# Side-chain recognition between a minibinder and a helix-turn-helix regulator

The target was a bacterial helix-turn-helix transcriptional regulator, or possibly one domain of it.

Target sequence: MLEQPIALRQLEGLLMTQLLLAQPSNYSDALTGGQPRVAPTAVERAVDLIEARAAEPLTVEEIAEAVGVGARALQEGFRRQLETTPTSYLREVRLDRVRAELTVQDPGATTVTDVAYRWGFVHLGRFALAYRRRFGESPSETLRR

The binding site lay toward its C-terminus, where a threonine-rich loop ran into a helical surface of mixed polar and nonpolar character.

Starting minibinder, 81 residues: SAIIKLLIKEIKEKIKELKKIEDEDEFDREFQEIFQLFFLLFSVIIASGGNKKYLKIKQELEAEAFETYSIFEEKQKKKNN

Predicted complex (target, then binder):
Amino acid sequence: MLEQPIALRQLEGLLMTQLLLAQPSNYSDALTGGQPRVAPTAVERAVDLIEARAAEPLTVEEIAEAVGVGARALQEGFRRQLETTPTSYLREVRLDRVRAELTVQDPGATTVTDVAYRWGFVHLGRFALAYRRRFGESPSETLRR
Amino acid sequence: SAIIKLLIKEIKEKIKELKKIEDEDEFDREFQEIFQLFFLLFSVIIASGGNKKYLKIKQELEAEAFETYSIFEEKQKKKNN
Repeated sequence: MLEQPIALRQLEGLLMTQLLLAQPSNYSDALTGGQPRVAPTAVERAVDLIEARAAEPLTVEEIAEAVGVGARALQEGFRRQLETTPTSYLREVRLDRVRAELTVQDPGATTVTDVAYRWGFVHLGRFALAYRRRFGESPSETLRR
Repeated sequence: SAIIKLLIKEIKEKIKELKKIEDEDEFDREFQEIFQLFFLLFSVIIASGGNKKYLKIKQELEAEAFETYSIFEEKQKKKNN
């Protein structure tokens, strides 16, 4: 049902369809297969929160409260949709941010432990092992390159 | 500064002793103490003008501490079969 161009822009997505938008005019059963959600799910909102606030002290309870679910429901949602936990997801985001910062390298400004601490790592041995597992090199090796 | 040199010496000695520890709980406690000294060392270096020579030494000591931790973890995996 929609050989109309444009786009709609984008959409709107898809337009299109709007659908159908009105119609005084239209009908259609067409549409259907799995409509996209208008608002993000709790898991999607939690992912956005973690990525926006990864440097802050965040607990699972705080994340769950911020997205309007219980902590157990959040854990289950992460397990089903992302095959991980909120805590593990936060750790992986933080590892990526540490690597990005160490890669820019400023030999006179900081050191590995201070960057890791700023991103919320408080057990730095476990941080270093997780970093090597994710990136294949130690954080000190990244800083030196 | 004499304080920076004392902290560097203390960290070096604690890393040397850390390599001799076989008990996992004791190793973890001593490792965390070394990291508290790293935070203190950073603060003192910055308060003293941020001398890059001392920041470089701290970076080298951090690399050694992380390597020591990695070696210990490999030994623990072998013990656990």

The binder faced this site with its second and third helices. All structures and binding outcomes described here were computed, not measured. Each mutant was made from the running best, initially the starting design, and compared with it.

## F35V

The prediction for F35V was a large reduction in binding. In binder helix 2, F35 had rested against target T113 and L124. The mutant could not be placed reliably, perhaps because short, branched valine could not reach across that gap. The starting design was kept.

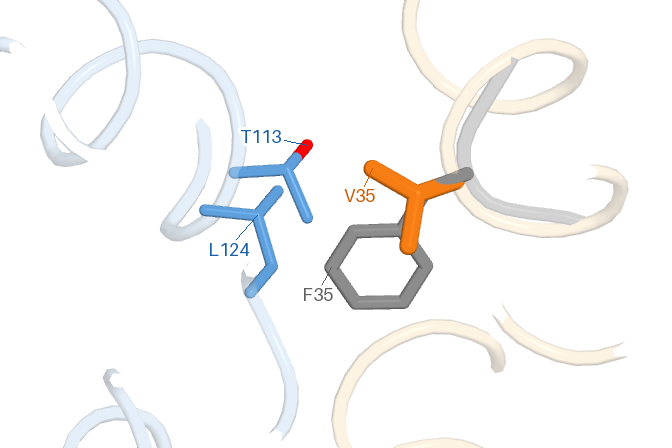
F35V overlaid on the earlier pose, with the old side chain gray, the new one orange and target T113 and L124 blue. The close-ups each come from a single predicted structure, whose polar contacts are dashed; only those that persist from model to model count as bonds in the text.

## S70F

S70F made the binder far superior to the running best in predicted binding. The serine, in helix 3, had made no lasting contact, whereas phenylalanine lay against target A128, L129, R132 and S138. Its ring probably buried a patch that serine had left uncovered. This mutant became the running best.

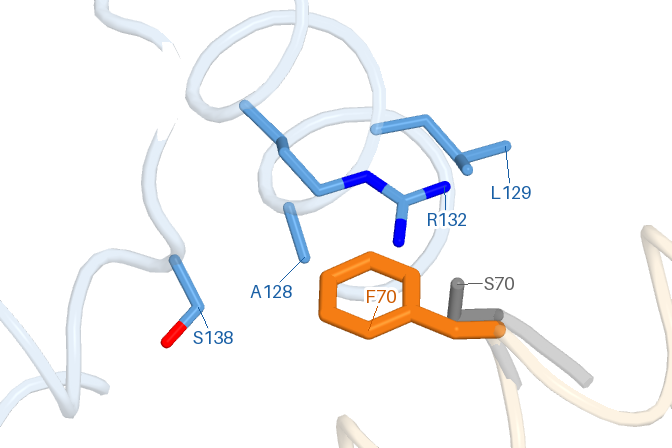
S70F beside target A128, L129, R132 and S138.

## E17A+D28E+L55I

The computed affinity of E17A+D28E+L55I exceeded that of the running best. Binder positions 17 (helix 1) and 28 (helix 2) had no stable target contact before or after. In helix 3, leucine had only grazed target G108 and T111, while isoleucine settled against them. A closer fit to this loop was a plausible cause, although L55I was not tested alone. All three substitutions were carried forward.

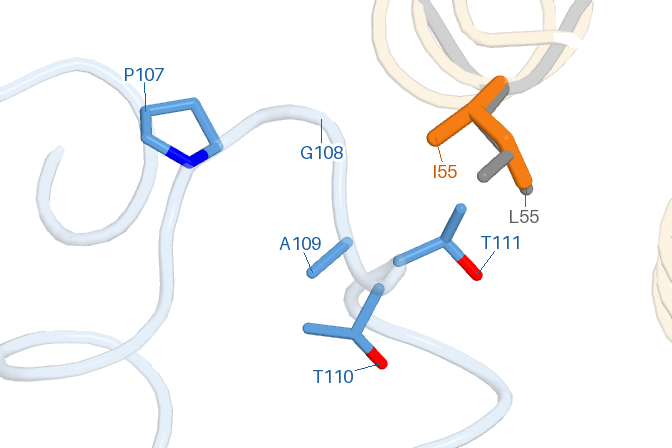
L55I beside target residues P107 to T111.

## K56L

Following K56L, modelled binding was essentially unaltered. The helix 3 lysine had no persistent partner, and leucine merely brushed target G108, apparently burying too little surface to matter. The substitution was not kept.

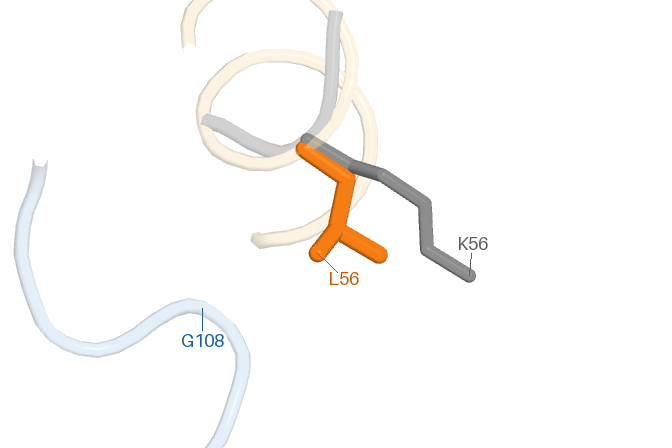
K56L near target G108.

## E62N

E62N signalled a large loss of predicted affinity. In helix 3, the glutamate had hydrogen-bonded to target T111 and T113 and to the backbone of V112 and T113. A carboxylate suits the exposed amide groups at such a helix start, and the shorter, neutral asparagine probably could not replace it. The binder adopted a different pose, with N62 bonding to target Q18 and touching target E51. Glutamate was retained.

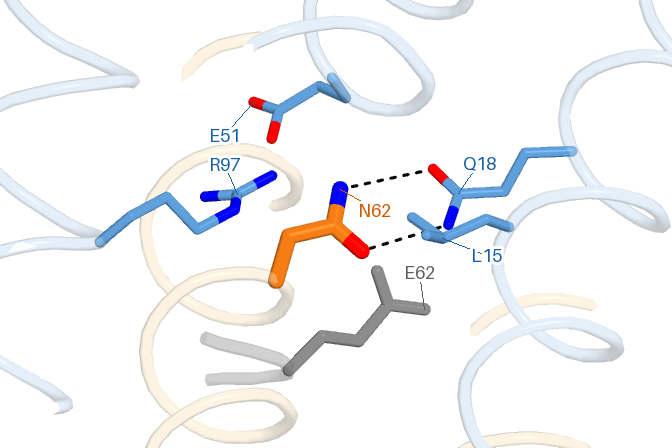
E62N with the old binder overlaid on the new pose, near target L15, Q18, E51 and R97.

## F31R+K52E

F31R+K52E was predicted to reduce binding sharply. Binder F31, in helix 2, had covered target L124 and G125, while binder K52, in helix 3, had touched target G108 and formed a salt bridge with D106. No dependable pose emerged. Either a charge on the nonpolar patch or repulsion from the aspartate could have been responsible, and the pair was discarded.

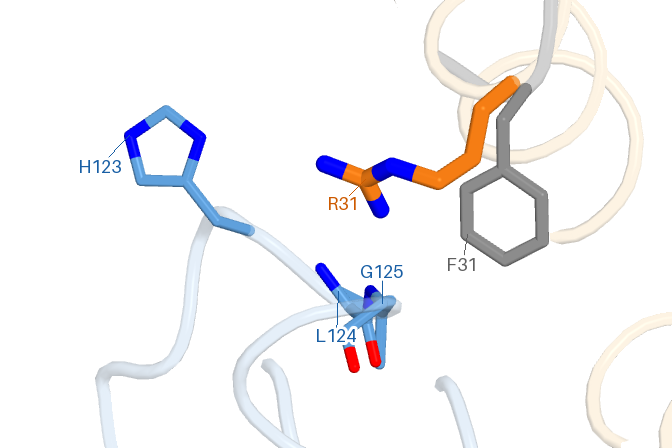
F31R overlaid on the earlier pose, beside target H123, L124 and G125.

## F66I

In modelled binding, F66I left the binder on par with the running best. The helix 3 ring had contacted target V112, L124, A128 and P139, of which isoleucine kept L124 and A128. New packing by binder F35 and F38 may have compensated for the smaller side chain. F66 stayed.

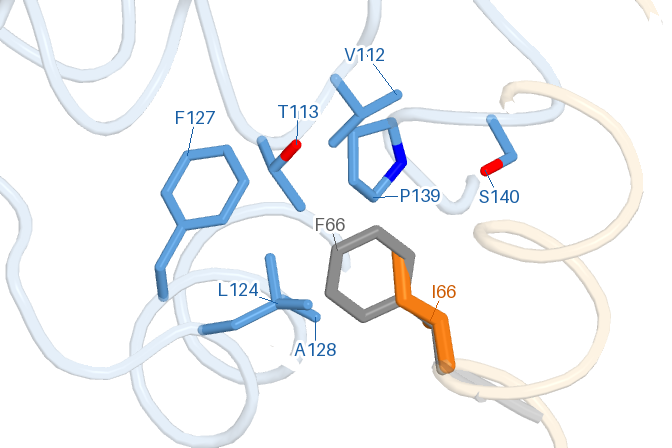
F66I among target V112, L124, A128 and P139.

## Q36A+F70A

The expected affinity of Q36A+F70A trailed that of the running best. Binder position 36, in helix 2, had no steady contact in either form. Alanine at 70 gave up the ring's patch and scarcely reached target L129, making it the likelier cause, though the substitutions were not separated. Neither was kept.

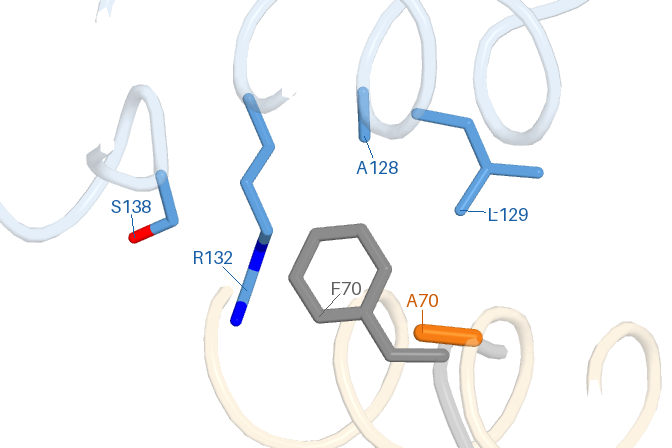
F70A beside target A128, L129, R132 and S138.

## F35I+F66L

Following F35I+F66L, predicted binding was greatly reduced. Both binder rings had bordered target L124, and without them no convincing pose was found. The earlier F35V and F66I results cast more suspicion on position 35, but these replacements were different and could have acted together. The running best stood.

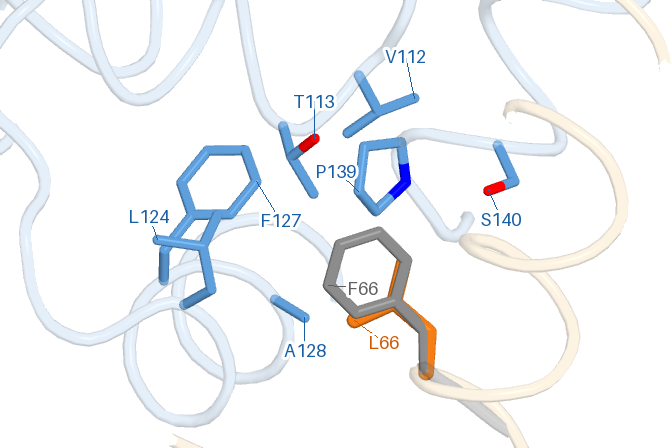
F66L overlaid on the earlier pose, among target V112, L124, A128 and P139.

## F70L

F70L registered as a loss of computed affinity. Leucine still met target A128, L129 and R132 but no longer reached S138, and binder I55 lost contact with target T111. Hydrophobicity alone seemed unable to match the coverage of a broad, flat ring, and F70 remained.

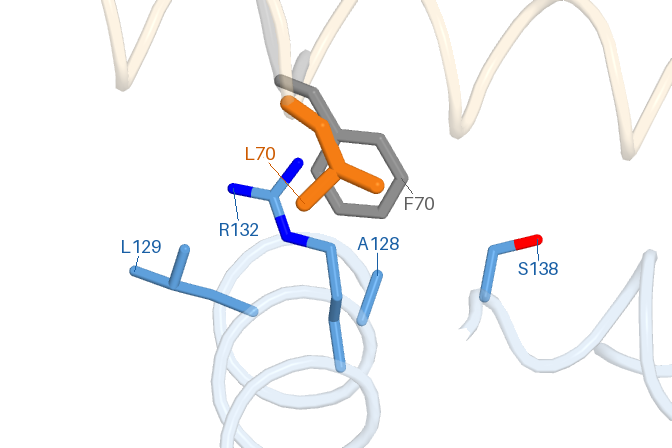
F70L beside target A128, L129, R132 and S138.

## Q59F

The prediction for Q59F was much weaker binding. The helix 3 glutamine had hydrogen-bonded to the target backbone at P107 and T110. Phenylalanine lay against target P107, S140, L143 and R144 but could not form those bonds, and neighbouring binder residues lost contacts too. The new packing apparently did not repay the lost polar grip. Q59 was retained.

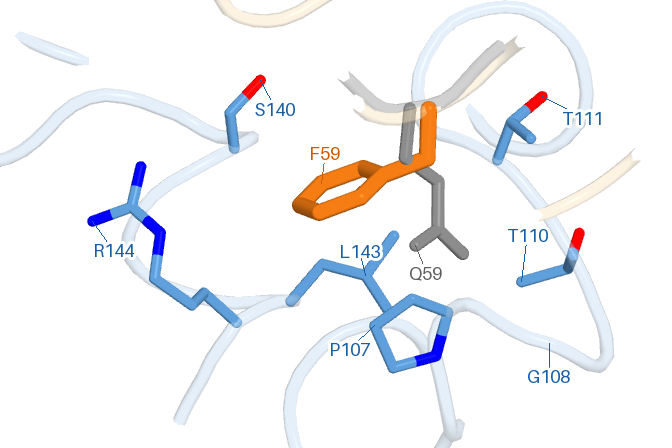
Q59F among target P107, T110, S140, L143 and R144.

## I55L+F70S

I55L+F70S made the binder far inferior to the running best in modelled binding. Both substitutions restored starting residues: leucine only skimmed target G108, A109 and T111, and serine hardly met target L129. The loss mirrored the earlier gains without showing each position's share. Neither reversion was kept.

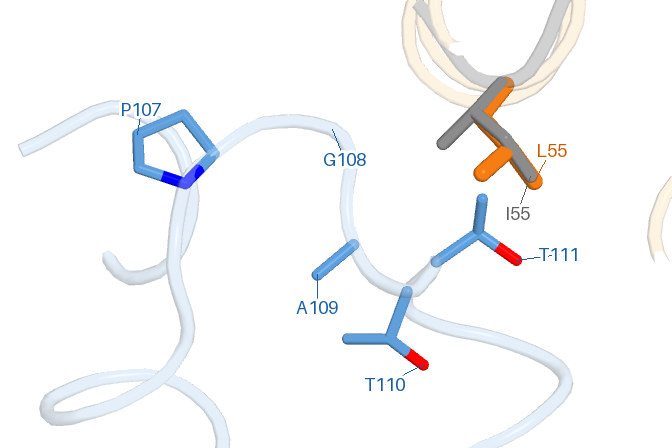
I55L beside target residues P107 to T111.

## K58Y

The predicted affinity conferred by K58Y roughly equalled that of the running best. The helix 3 lysine had hydrogen-bonded to target T111 and T113 and formed a salt bridge with D114, whereas tyrosine simply leaned on those threonines. Either the polar interactions contributed little overall or packing made up for them. Tyrosine was not adopted.

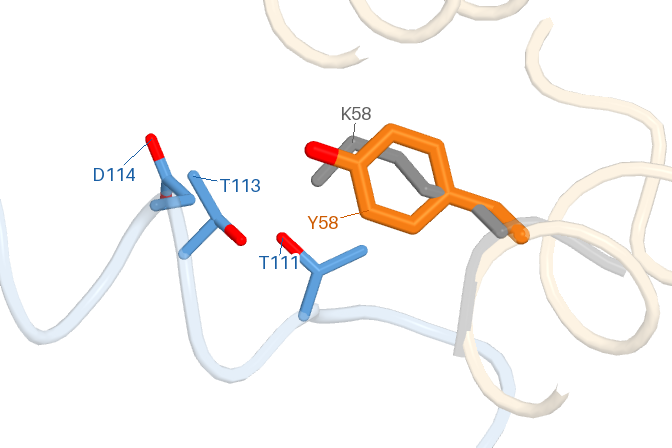
K58Y beside target T111, T113 and D114.

## E74D

After E74D, computed binding was about the same. Both acids made only glancing contact from helix 3 with target R132, so shortening the side chain while preserving its charge presumably disturbed little. E74 stayed.

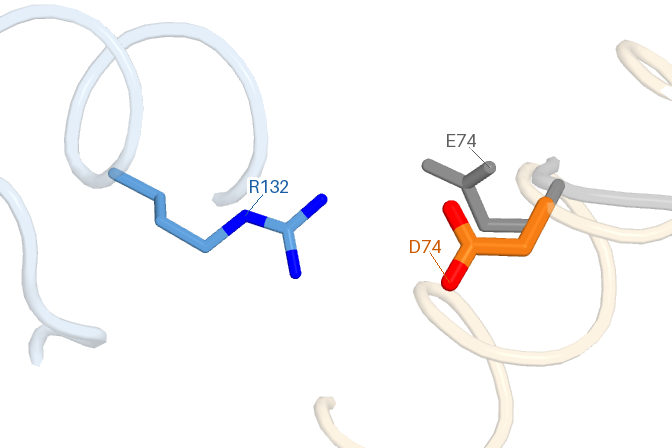
E74D near target R132.

## F35Q+K58Q

F35Q+K58Q brought a predicted gain in affinity. Binder Q35 still touched target L124 and added hydrogen bonds to Y117 and the backbone of V122 and L124. Binder Q58 rested on target T111 without the lysine's polar bonds.

Glutamine at 35 may have offered both reach and hydrogen bonding, a combination that valine and isoleucine lacked, although its effect was not isolated. The double mutant became the running best.

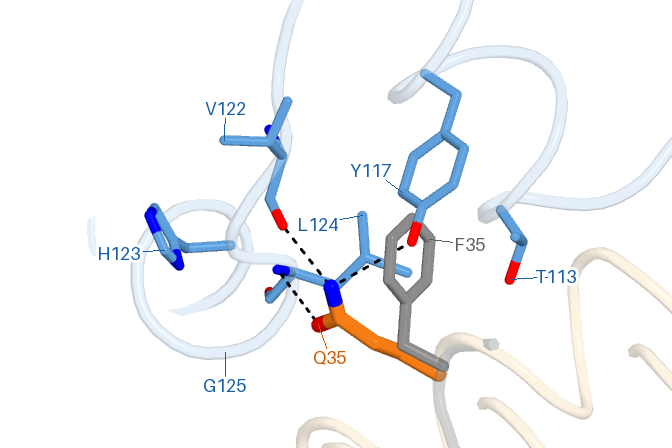
F35Q among target T113, Y117, V122 and L124.

## F39V+E62Q+Y69F

F39V+E62Q+Y69F was predicted to weaken binding greatly. Binder V39 (helix 2) still touched target Y117, and binder F69 (helix 3) kept target G125 and L129 while adding H123. Glutamine at 62 bonded to target T113 but lost the backbone hydrogen bonds, and binder Q35 lost its bonds to target Y117 and V122. This thinner polar network was a plausible cause, though no single substitution could be blamed. All were dropped.

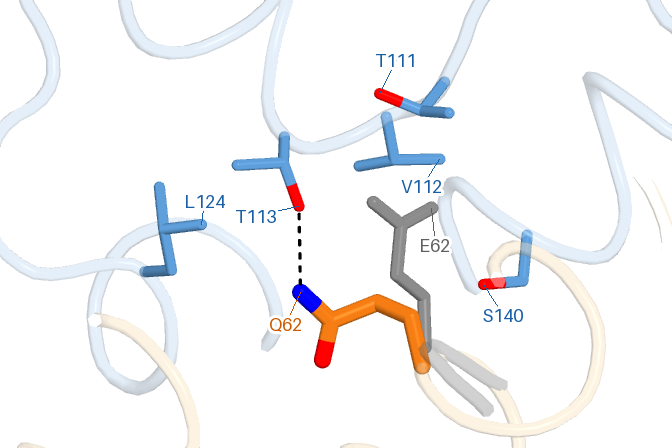
E62Q beside target T111, V112 and T113.

## K52Q+F70V+E74K

In expected binding, K52Q+F70V+E74K fell far below the running best. Binder K52 had touched target G108, and binder F70 had covered the patch around target L129. Valine may have uncovered that patch, and lysine at 74 may have repelled target R132, but without a trustworthy pose the contacts could not settle the cause. The mutant was set aside.

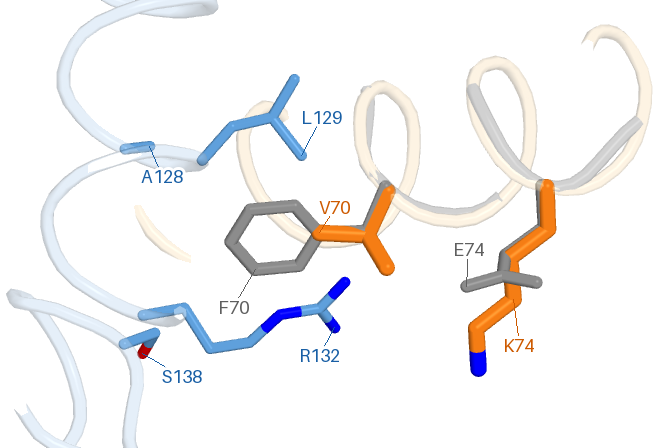
F70V+E74K overlaid on the earlier pose, beside target A128, L129, R132 and S138.

## F39L+I55M+E62G

The modelled affinity of F39L+I55M+E62G lagged behind that of the running best. Binder L39 met target T113 and Y117, and binder M55 met target G108 and T111, so both positions still packed. Glycine, however, lost the glutamate's hydrogen bonds, and binder Q35 exchanged its hydrogen-bond partners for target T113. The polar losses probably mattered, but the contacts did not explain why the decline was milder than in the other E62 mutants. None of these substitutions was kept.

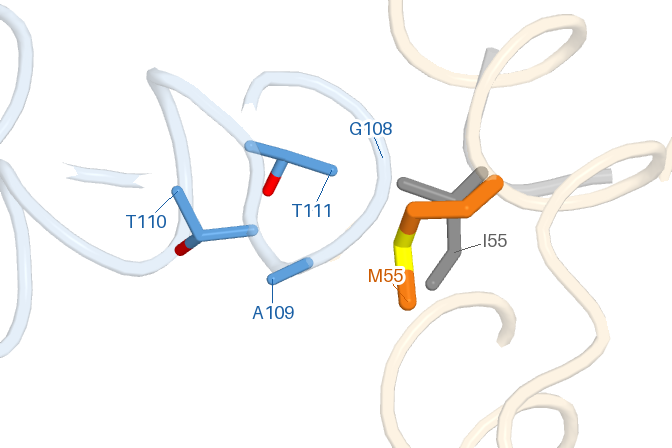
I55M beside target G108, A109, T110 and T111.

## Q59I+F70V

Following Q59I+F70V, predicted binding fell steeply. Isoleucine could not reproduce the glutamine's hydrogen bond to the target T110 backbone, and valine offered much less surface than the ring at 70. The complex could not be modelled with confidence, leaving their separate effects unknown. The running best was unchanged.

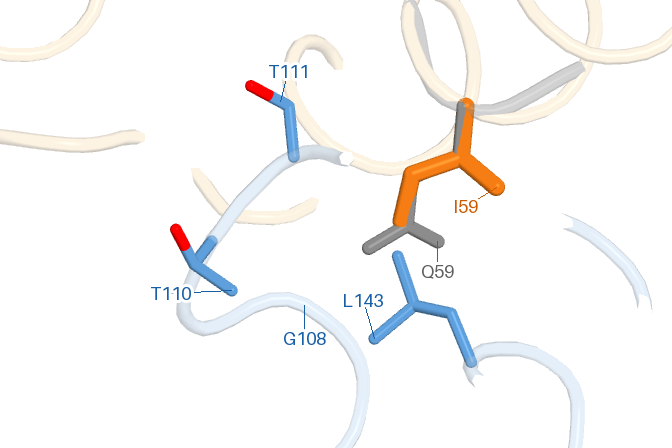
Q59I overlaid on the earlier pose, among target G108, T110, T111 and L143.

## The final design

The best design overall was the F35Q+K58Q mutant, which carried E17A+D28E+F35Q+L55I+K58Q+S70F relative to the start. It was predicted to bind far better than the starting design, through a confidently modelled interface.

Final sequence: SAIIKLLIKEIKEKIKALKKIEDEDEFEREFQEIQQLFFLLFSVIIASGGNKKYIKIQQELEAEAFETYFIFEEKQKKKNN

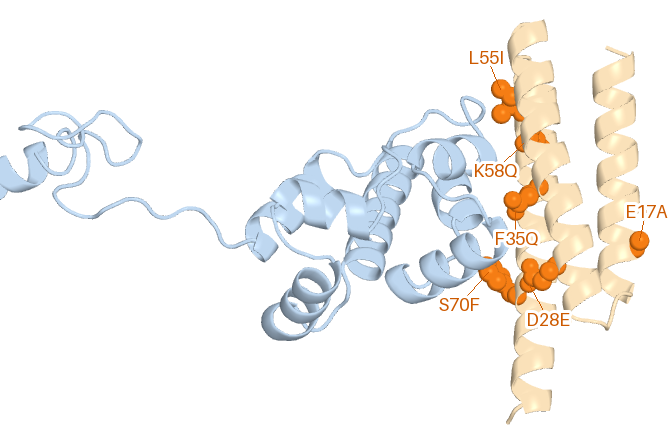
The final complex, with the target pale blue, the binder pale orange and side chains that differ from the start as orange spheres.

## What this target wants from a binder

The predictions favored polar side chains that reached the target backbone: glutamate at binder position 62 for target V112 and T113, and glutamine at 59 for target T110. Glutamine at 35, adopted together with Q58, extended this pattern to target V122 and L124.

They also favored nonpolar cover, most clearly phenylalanine at 70 over target A128, L129, R132 and S138. Binder F31 against target L124 and binder I55 against the target loop belonged to the preferred interface, though they were varied only in combinations. Binder positions 56, 58, 66 and 74 each tolerated the single substitution tried.

The predictions argued against replacing E62, even with a related amide, making 59 hydrophobic, shrinking 70, or placing a β-branched residue at 35. Added hydrophobic bulk was favored where it covered an open patch, but not where it displaced hydrogen bonds to the target backbone.